The starting design was a 77-residue, three-helix minibinder set against a CHRD domain-containing protein from Hymenobacter, and the target sequence may represent just one domain of that protein. All structures and binding effects described here were predicted by a model, and none is an experimental finding.

Target sequence: MLKKLASGFLFLLSLATFSACDQFDLNDLRKKAPPSLPEISLSARLTGSQLVPAGTGGLGSFTATYNQQTNVLAYTVAFNTSLAGAISVQELHLHRGAAGTVGPIAYTLPSTTNGTITLTKADEALLLDGSLYVDAETRFREGQPLVAVSRGAIMRQ

Starting design: RHLSYYHFELKKMVKNGASKEEIRQLVKDYLKEVRKALKRLKNSGGIYSEEDKAELKKQIYEGKEVFLKEAKEALSQ

The predicted pose of the binder on its target:
């Protein structure tokens, strides 16, 4: 009696539990594996009007493609010659912050024309909800700190 | 000079204790450059889209408002 009931019951519980785990481990992972996600197109229009306080930095465009599998943001920036004068952009930054605020630097971009950066998962969420902005910074005098002259919120197209 | 240079220069003058006469001269020079920029914008023809012209005009006027507020504050000390 003990051997028949104890072995059968433990064996059935073990098989049922193991069978559920096996199905979850193999078929569920394959079914739940997402297809390759399309890249996301984003852009920002850099203006002096978006600075805090507002300025006259002219017009720039930032365009980007974000790869959700690799977390890589590939970007291109172009500045139009301003009627307010020429600007030599020294650095570009991505900042964490809403419109009307000055937020901290999240990333220094590797180039003022085009390049790539890899985002953290937290910053991916900020990018996709419009909470990252790009700014352009210049040096008006040697030995002086960089000054932001235009910025734009990065928005999904 | 670029209009954004005058904002930078005003902050530097105030930090370094520039005289009120020096600040007044910067204001005169700035306002001259603002008028030149607005004239170039008006006379730009088809170089810029109407949307871009509106944005550039907005930037010039908003920047002017900010500059004059800061200059007035500095001259009243």
């Amino acid at each position: 009696m003990l051997k028949k009931l104890a072995s059968g019951f433990l064996f059935l519980l073990s098989l049922a539990t193991f069978s559920a785990c096996d199905q979850f481990d193999l078929n569920d992972l394959r079914k739940k594996a997402p297809p390759s996600l399309p890249e996301i197109s984003l852009s920002a229009r850099l203006t002096g009007s978006q600075l805090v306080p507002a300025g006259t930095g002219g017009l720039g465009s930032f365009t980007a493609t974000y790869n959700q599998q690799t977390n890589v943001l590939a970007y291109t920036v172009a500045f139009n010659t301003s009627l307010a004068g020429a600007i030599s952009v020294q650095e570009l930054h991505l900042h964490r912050g809403a419109a009307g605020t000055v937020g901290p630097i999240a990333y220094t971009l590797p180039s003022t024309t085009n390049g790539t950066i890899t985002l953290t998962k937290a910053d991916e969420a900020l990018l996709l909800d419009g909470s990252l902005y790009v700014d352009a910074e210049t040096r008006f005098r040697e030995g002086q700190p960089l000054v932001a002259v235009s910025r734009g919120a990065i928005m999904r197209q | 000079r670029h209009l954004s240079y005058y904002h930078f220069e005003l902050k530097k003058m105030v930090k370094n204790g520039a005289s009120k006469e020096e600040i007044r001269q910067l204001v005169k020079d700035y306002l001259k450059e603002v008028r030149k920029a607005l004239k170039r914008l008006k006379n730009s023809g088809g170089i810029y889209s109407e949307e871009d012209k509106a944005e550039l005009k907005k930037q010039i006027y908003e920047g002017k408002e900010v500059f004059l507020k800061e200059a007035k504050e500095a001259l009243s000390q």

Binder helix 1 lay against target Phe140 and Arg141, with Glu9 forming a salt bridge to the arginine. Helix 3 ran along the target's Pro53–Gly58 loop, where binder Gln59 hydrogen-bonded to the backbone, and binder Asp52 paired with target Arg45 on a neighboring strand. Helix 2 met target Leu83, while the binder's N-terminus rested around target Ala84. Each mutant was built on the running best and compared with it.

The Leu3→Glu mutant was predicted to be far less able to bind the target. Near the start of helix 1, Leu3 had packed against target Ala84 and shared a backbone hydrogen bond with it. The mutant could not be placed on the target with confidence, so its contacts are unknown. A carboxylate may be costly to bury in this largely nonpolar corner.

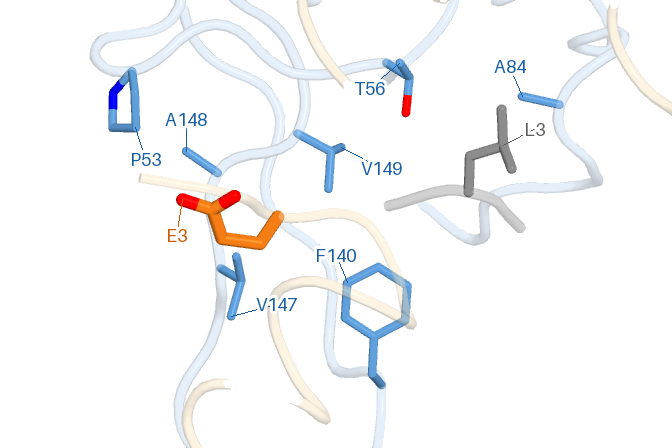
Leu3→Glu overlaid on the earlier design's pose near target Thr56, Ala84 and Phe140, with the old side chain gray, the new one orange and target residues blue. Each close-up shows one of several predicted models, with close polar atoms joined by dashes; the description keeps to bonds found in a majority of the models.

For predicted binding, Glu62→Tyr was detrimental. On helix 3, the glutamate had hydrogen-bonded to target Ser49 and packed against target Ala54. Tyrosine kept only the alanine contact, and added contacts from binder Arg40 did not compensate. The ring may have fitted poorly beside these small residues.

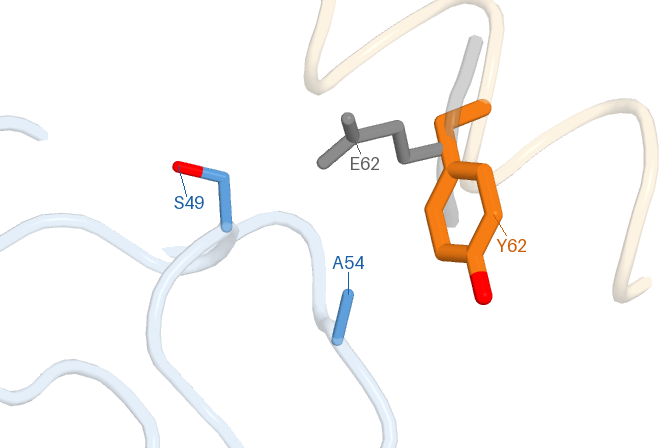
Glu62→Tyr beside target Ser49 and Ala54.

The model estimated that Phe8→Tyr + Lys12→Tyr boosted binding. On helix 1, Tyr8 retained the phenylalanine's packing against target Phe140, Arg141, Gln144 and Val147, and added a hydrogen bond to Arg141. Lys12 had made no lasting contact, whereas Tyr12 lay against target Arg141 and Gln144. Aromatic rings pack well against arginine's flat guanidinium group, which may explain the gain, although the credit could not be divided between the mutations. This mutant became the running best.

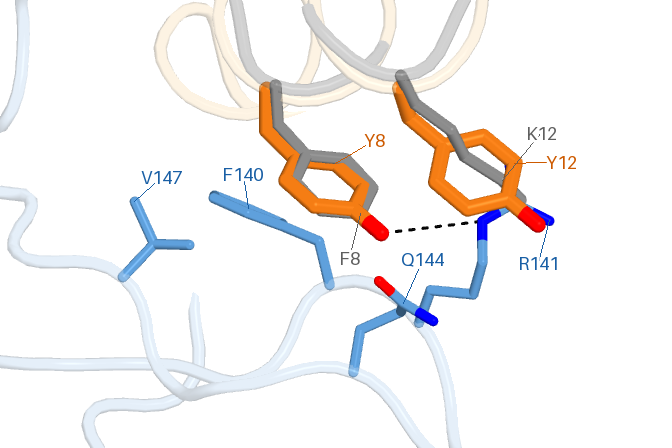
Phe8→Tyr + Lys12→Tyr with target Phe140, Arg141, Gln144 and Val147.

Once Lys58→Gly was made, the modelled interaction remained about as strong as in the running best. The helix 3 lysine had only grazed target Ser49, and glycine made no regular contact. Some other contacts dropped out, including binder Val66 against target Pro53, at no evident cost. The lysine apparently contributed little, and the mutation was not kept.

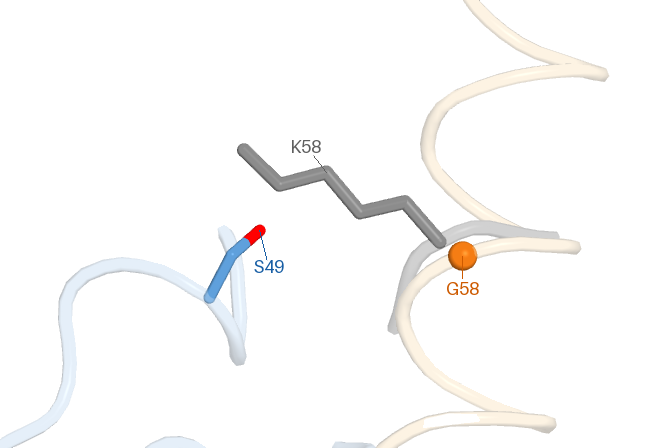
Lys58→Gly near target Ser49.

Arg40→Leu against the running best was roughly a tie in predicted binding. On helix 2, a hydrogen bond to the backbone of target Leu83 gave way to nonpolar packing against the same residue. Either way of meeting this leucine seemed adequate, and Arg40 stayed.

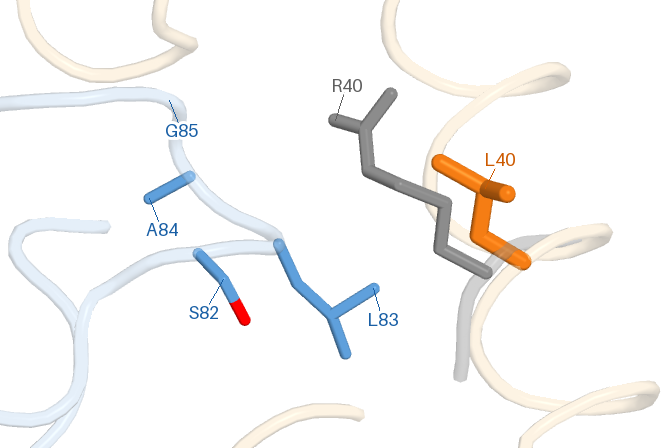
Arg40→Leu beside target Ser82, Leu83, Ala84 and Gly85.

Swapping in His7→Ile gave what was expected to be a stronger binder. The helix 1 histidine had only brushed target Ala54 and Thr56, and isoleucine had no persistent target contact, so direct contacts did not explain the gain. Binder Ser4 acquired a backbone hydrogen bond to target Thr56, hinting that helix 1 may have settled differently. The mutant became the running best.

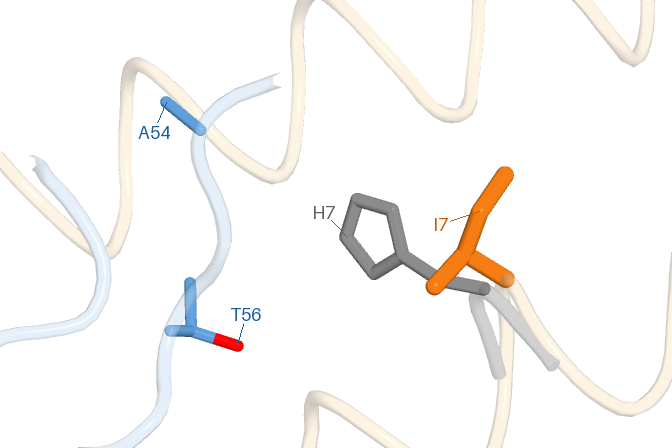
His7→Ile near target Ala54 and Thr56.

The Leu3→Ala + Ala37→Tyr mutant was predicted to be much less able to bind. Ala3 kept the backbone hydrogen bond to target Ala84 but packed against target Thr56 instead. On helix 2, Ala37 had scarcely reached target Leu83, and Tyr37 now pressed against target Ala84. Removing leucine's bulk or crowding this corner with a ring could each have done the damage.

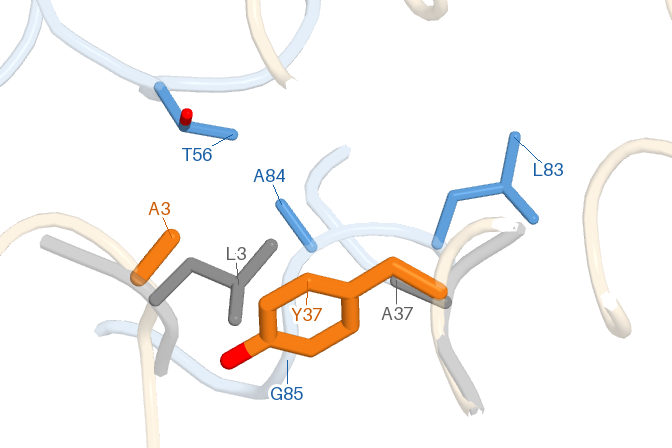
Leu3→Ala + Ala37→Tyr with target Thr56, Leu83, Ala84 and Gly85.

In the model, Ser4→His + Tyr8→Asn was detrimental to binding. His4 preserved serine's contacts with target Thr56, Phe140 and Val149 and added packing against target Gly55. Asn8 still reached target Phe140 and Val147 but lost tyrosine's packing against Arg141. Losing the ring at position 8 was a plausible cause, though the larger side chain at position 4 may also have been unwelcome.

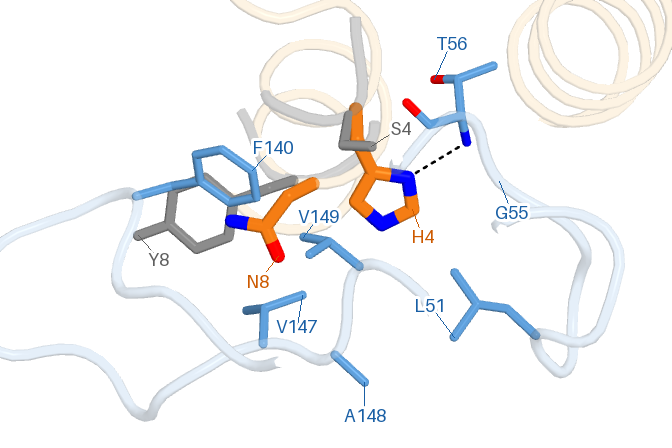
Ser4→His + Tyr8→Asn among target Gly55, Thr56, Phe140, Val147 and Val149.

Glu62→Leu was estimated to boost binding. Leucine gave up glutamate's hydrogen bond to target Ser49 and packed against both Ser49 and Ala54. Elsewhere, binder Lys58 came against target Ser49, and binder Tyr8 regained a hydrogen bond to target Arg141 that had lapsed. Since tyrosine had fared worse here, the site seemed to favor a medium-sized aliphatic side chain, and the glutamate's hydrogen bond looked dispensable. This mutant became the running best.

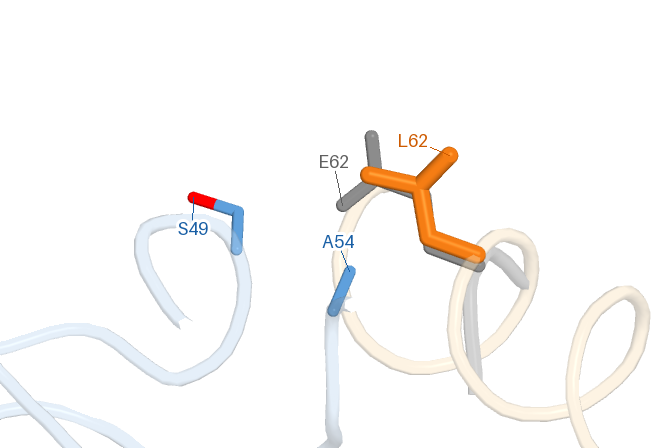
Glu62→Leu beside target Ser49 and Ala54.

With Glu55→Arg in place, the predicted interaction was severely undermined. The helix 3 glutamate had packed against target Arg45, Thr47 and Leu59 and hydrogen-bonded to target Ser49. Arginine kept only the Arg45 contact, putting positive charge next to positive charge, and binder Glu51 and Tyr8 also lost contacts. Repulsion together with the lost packing probably accounted for the drop.

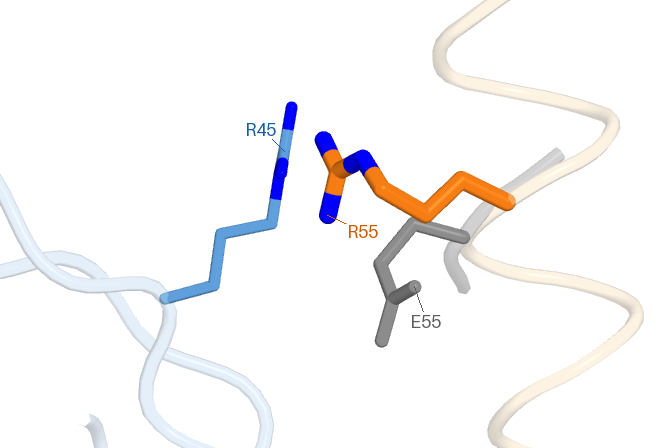
Glu55→Arg near target Arg45, with the old binder overlaid on the new pose.

Tyr5→Phe + Tyr8→His came out about level with the running best in computed binding. Phe5 stayed against target Phe140 and also reached target Thr138. His8 held on to target Phe140 and Val147 but lost both packing and hydrogen bonding with Arg141, while binder Tyr12 gained contact with target Phe140. The gains may have offset the losses, or Tyr8's hold on the arginine may not have been essential. Neither mutation was kept.

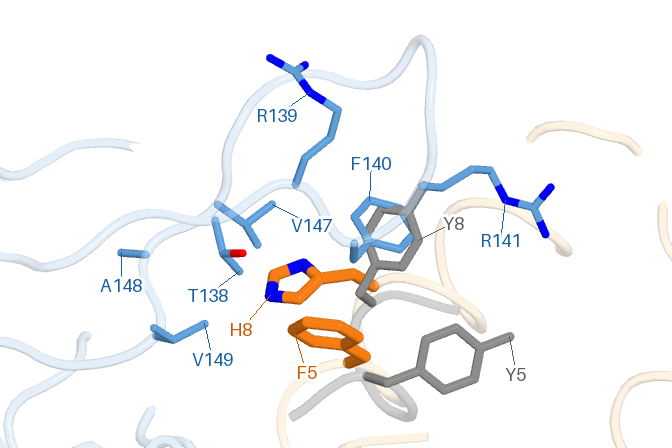
Tyr5→Phe + Tyr8→His with target Thr138, Phe140, Arg141 and Val147.

Swapping in His2→Ser + Leu3→Ser left a far weaker binder, according to the model. His2, just ahead of helix 1, had packed against target Gly57, Ala84, Gly85 and Ile87, whereas Ser2 hardly met the target. Leu3 by now only skimmed target Thr56 and Ala84, and Ser3 packed against Thr56 and made a backbone hydrogen bond with it. The lost histidine packing was the most visible change, but leucine's removal could have mattered as well.

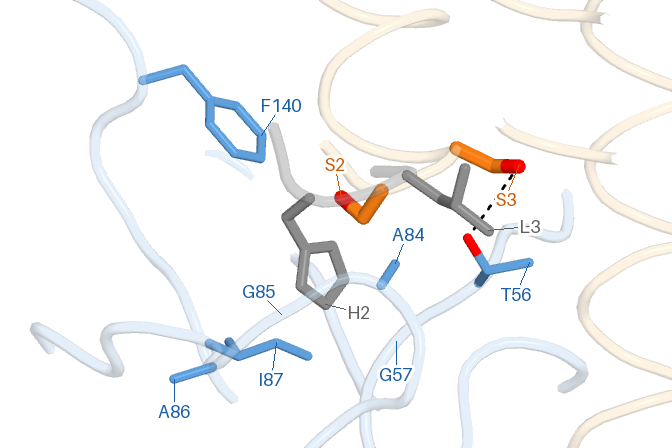
His2→Ser + Leu3→Ser with target Thr56, Gly57, Ala84, Gly85 and Ile87.

The Gln59→Met mutant was expected to be less able to bind the target. From the middle of helix 3, glutamine had hydrogen-bonded to the backbone of target Gly48, Gly57 and Gly58 while packing against the residues around them. Methionine touched only target Thr56 and Ala84. Glycines leave their backbone accessible to an amide that can both donate and accept hydrogen bonds, and a nonpolar side chain of similar length evidently could not stand in for it.

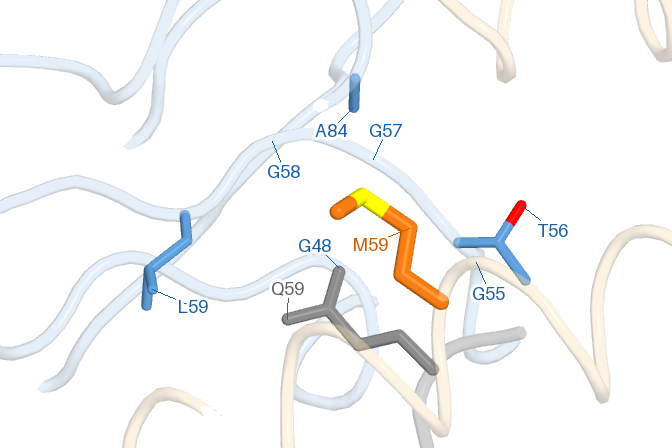
Gln59→Met with target Gly48, Thr56, Gly57, Gly58 and Ala84.

For modelled binding, Val66→Leu was highly detrimental. Valine, farther along helix 3, had packed against target Pro53, and leucine made no stable contact. That loss alone was an incomplete explanation, because the same contact had vanished harmlessly with Lys58→Gly. The longer side chain may have shifted the helices, as binder Tyr8 and Glu55 also lost contacts.

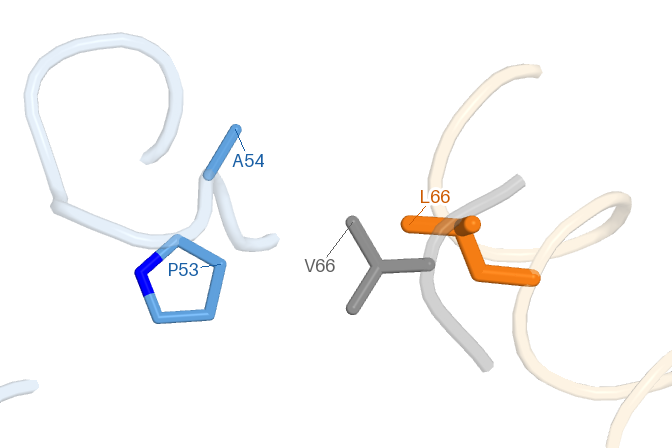
Val66→Leu near target Pro53 and Ala54.

The model estimated that Leu62→His diminished binding. Histidine kept the packing against target Ala54 and hydrogen-bonded to its backbone, but lost leucine's contact with target Ser49. Binder Ser4 and Tyr8 lost hydrogen bonds too. As with tyrosine at this position, a flat ring seemed a poorer fit than leucine.

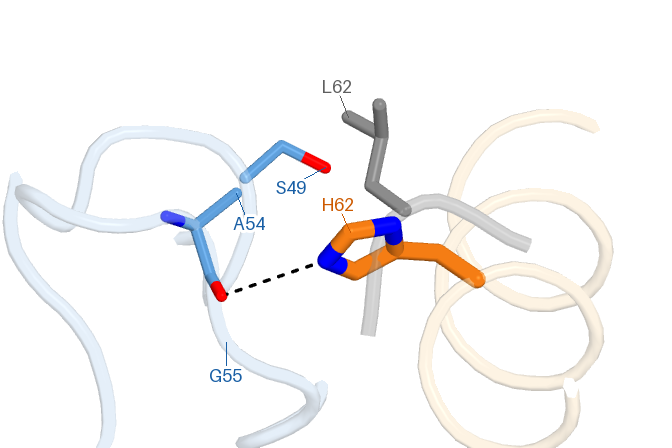
Leu62→His beside target Ser49, Ala54 and Gly55.

Once Leu3→Pro was made, the computed interaction was weakened. Proline packed against target Ala84, which leucine had been touching only lightly. Binder Arg1 and Tyr5 found new contacts, while His2 lost target Gly85 and Ser4 lost target Phe140. Proline's constrained backbone may have repositioned the N-terminus. Every mutant that replaced Leu3 had fared worse, suggesting that it helped shape this end of the binder beyond its modest target contact.

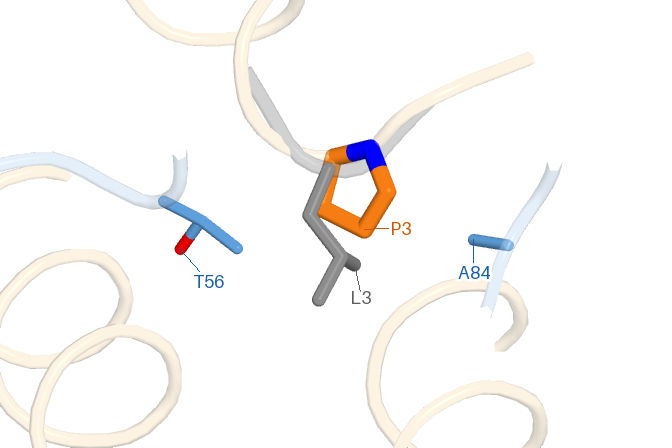
Leu3→Pro near target Thr56 and Ala84.

Tyr12→Phe against the running best was essentially a tie in predicted binding. Phenylalanine packed against target Arg141 and Gln144 just as tyrosine had, so the hydroxyl appeared unnecessary. Tyr12 was retained.

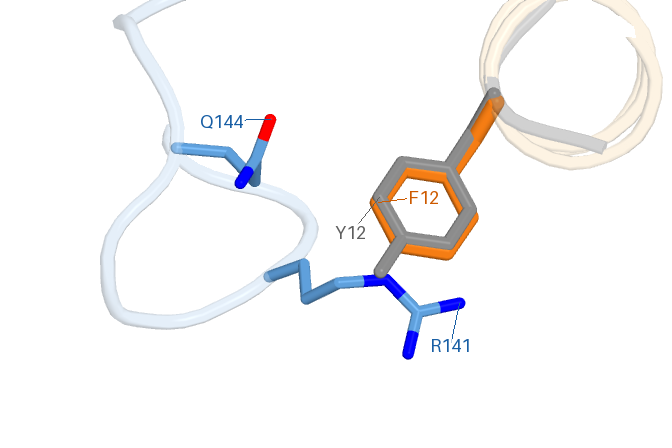
Tyr12→Phe with target Arg141 and Gln144.

The best design overall carried His7→Ile + Phe8→Tyr + Lys12→Tyr + Glu62→Leu. It was predicted to bind far better than the starting design, and its interface was modelled with confidence.

Final design: RHLSYYIYELKYMVKNGASKEEIRQLVKDYLKEVRKALKRLKNSGGIYSEEDKAELKKQIYLGKEVFLKEAKEALSQ

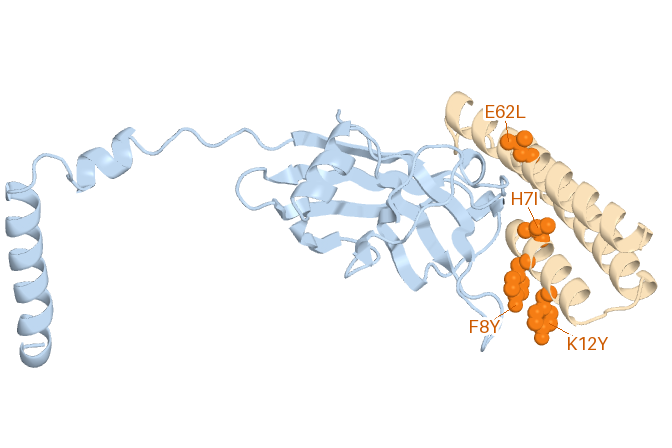
The final complex, with the target pale blue, the binder pale orange and side chains that differ from the start shown as orange spheres.

The predictions favored a binder that covered target Phe140 and Arg141 with aromatic rings at positions 5, 8 and 12, with Glu9 retained as the arginine's salt-bridge partner. The hydroxyl at position 12 was optional. Isoleucine was preferred to histidine at position 7, for reasons that remained unclear. At the N-terminus, the predictions favored keeping His2 and Leu3 near target Ala84, while position 40 could meet target Leu83 with either arginine or leucine.

Along helix 3, they favored acidic side chains facing target Arg45, with direct evidence at position 55, and a glutamine at 59 to hydrogen-bond with the target's glycine-rich backbone. Leucine suited position 62 against target Ser49 and Ala54, and the compact valine suited position 66 against target Pro53. The changes to avoid were positive charge at 55, a nonpolar side chain at 59, a ring at 62, extra length at 66, and replacement of Leu3, particularly by an acid.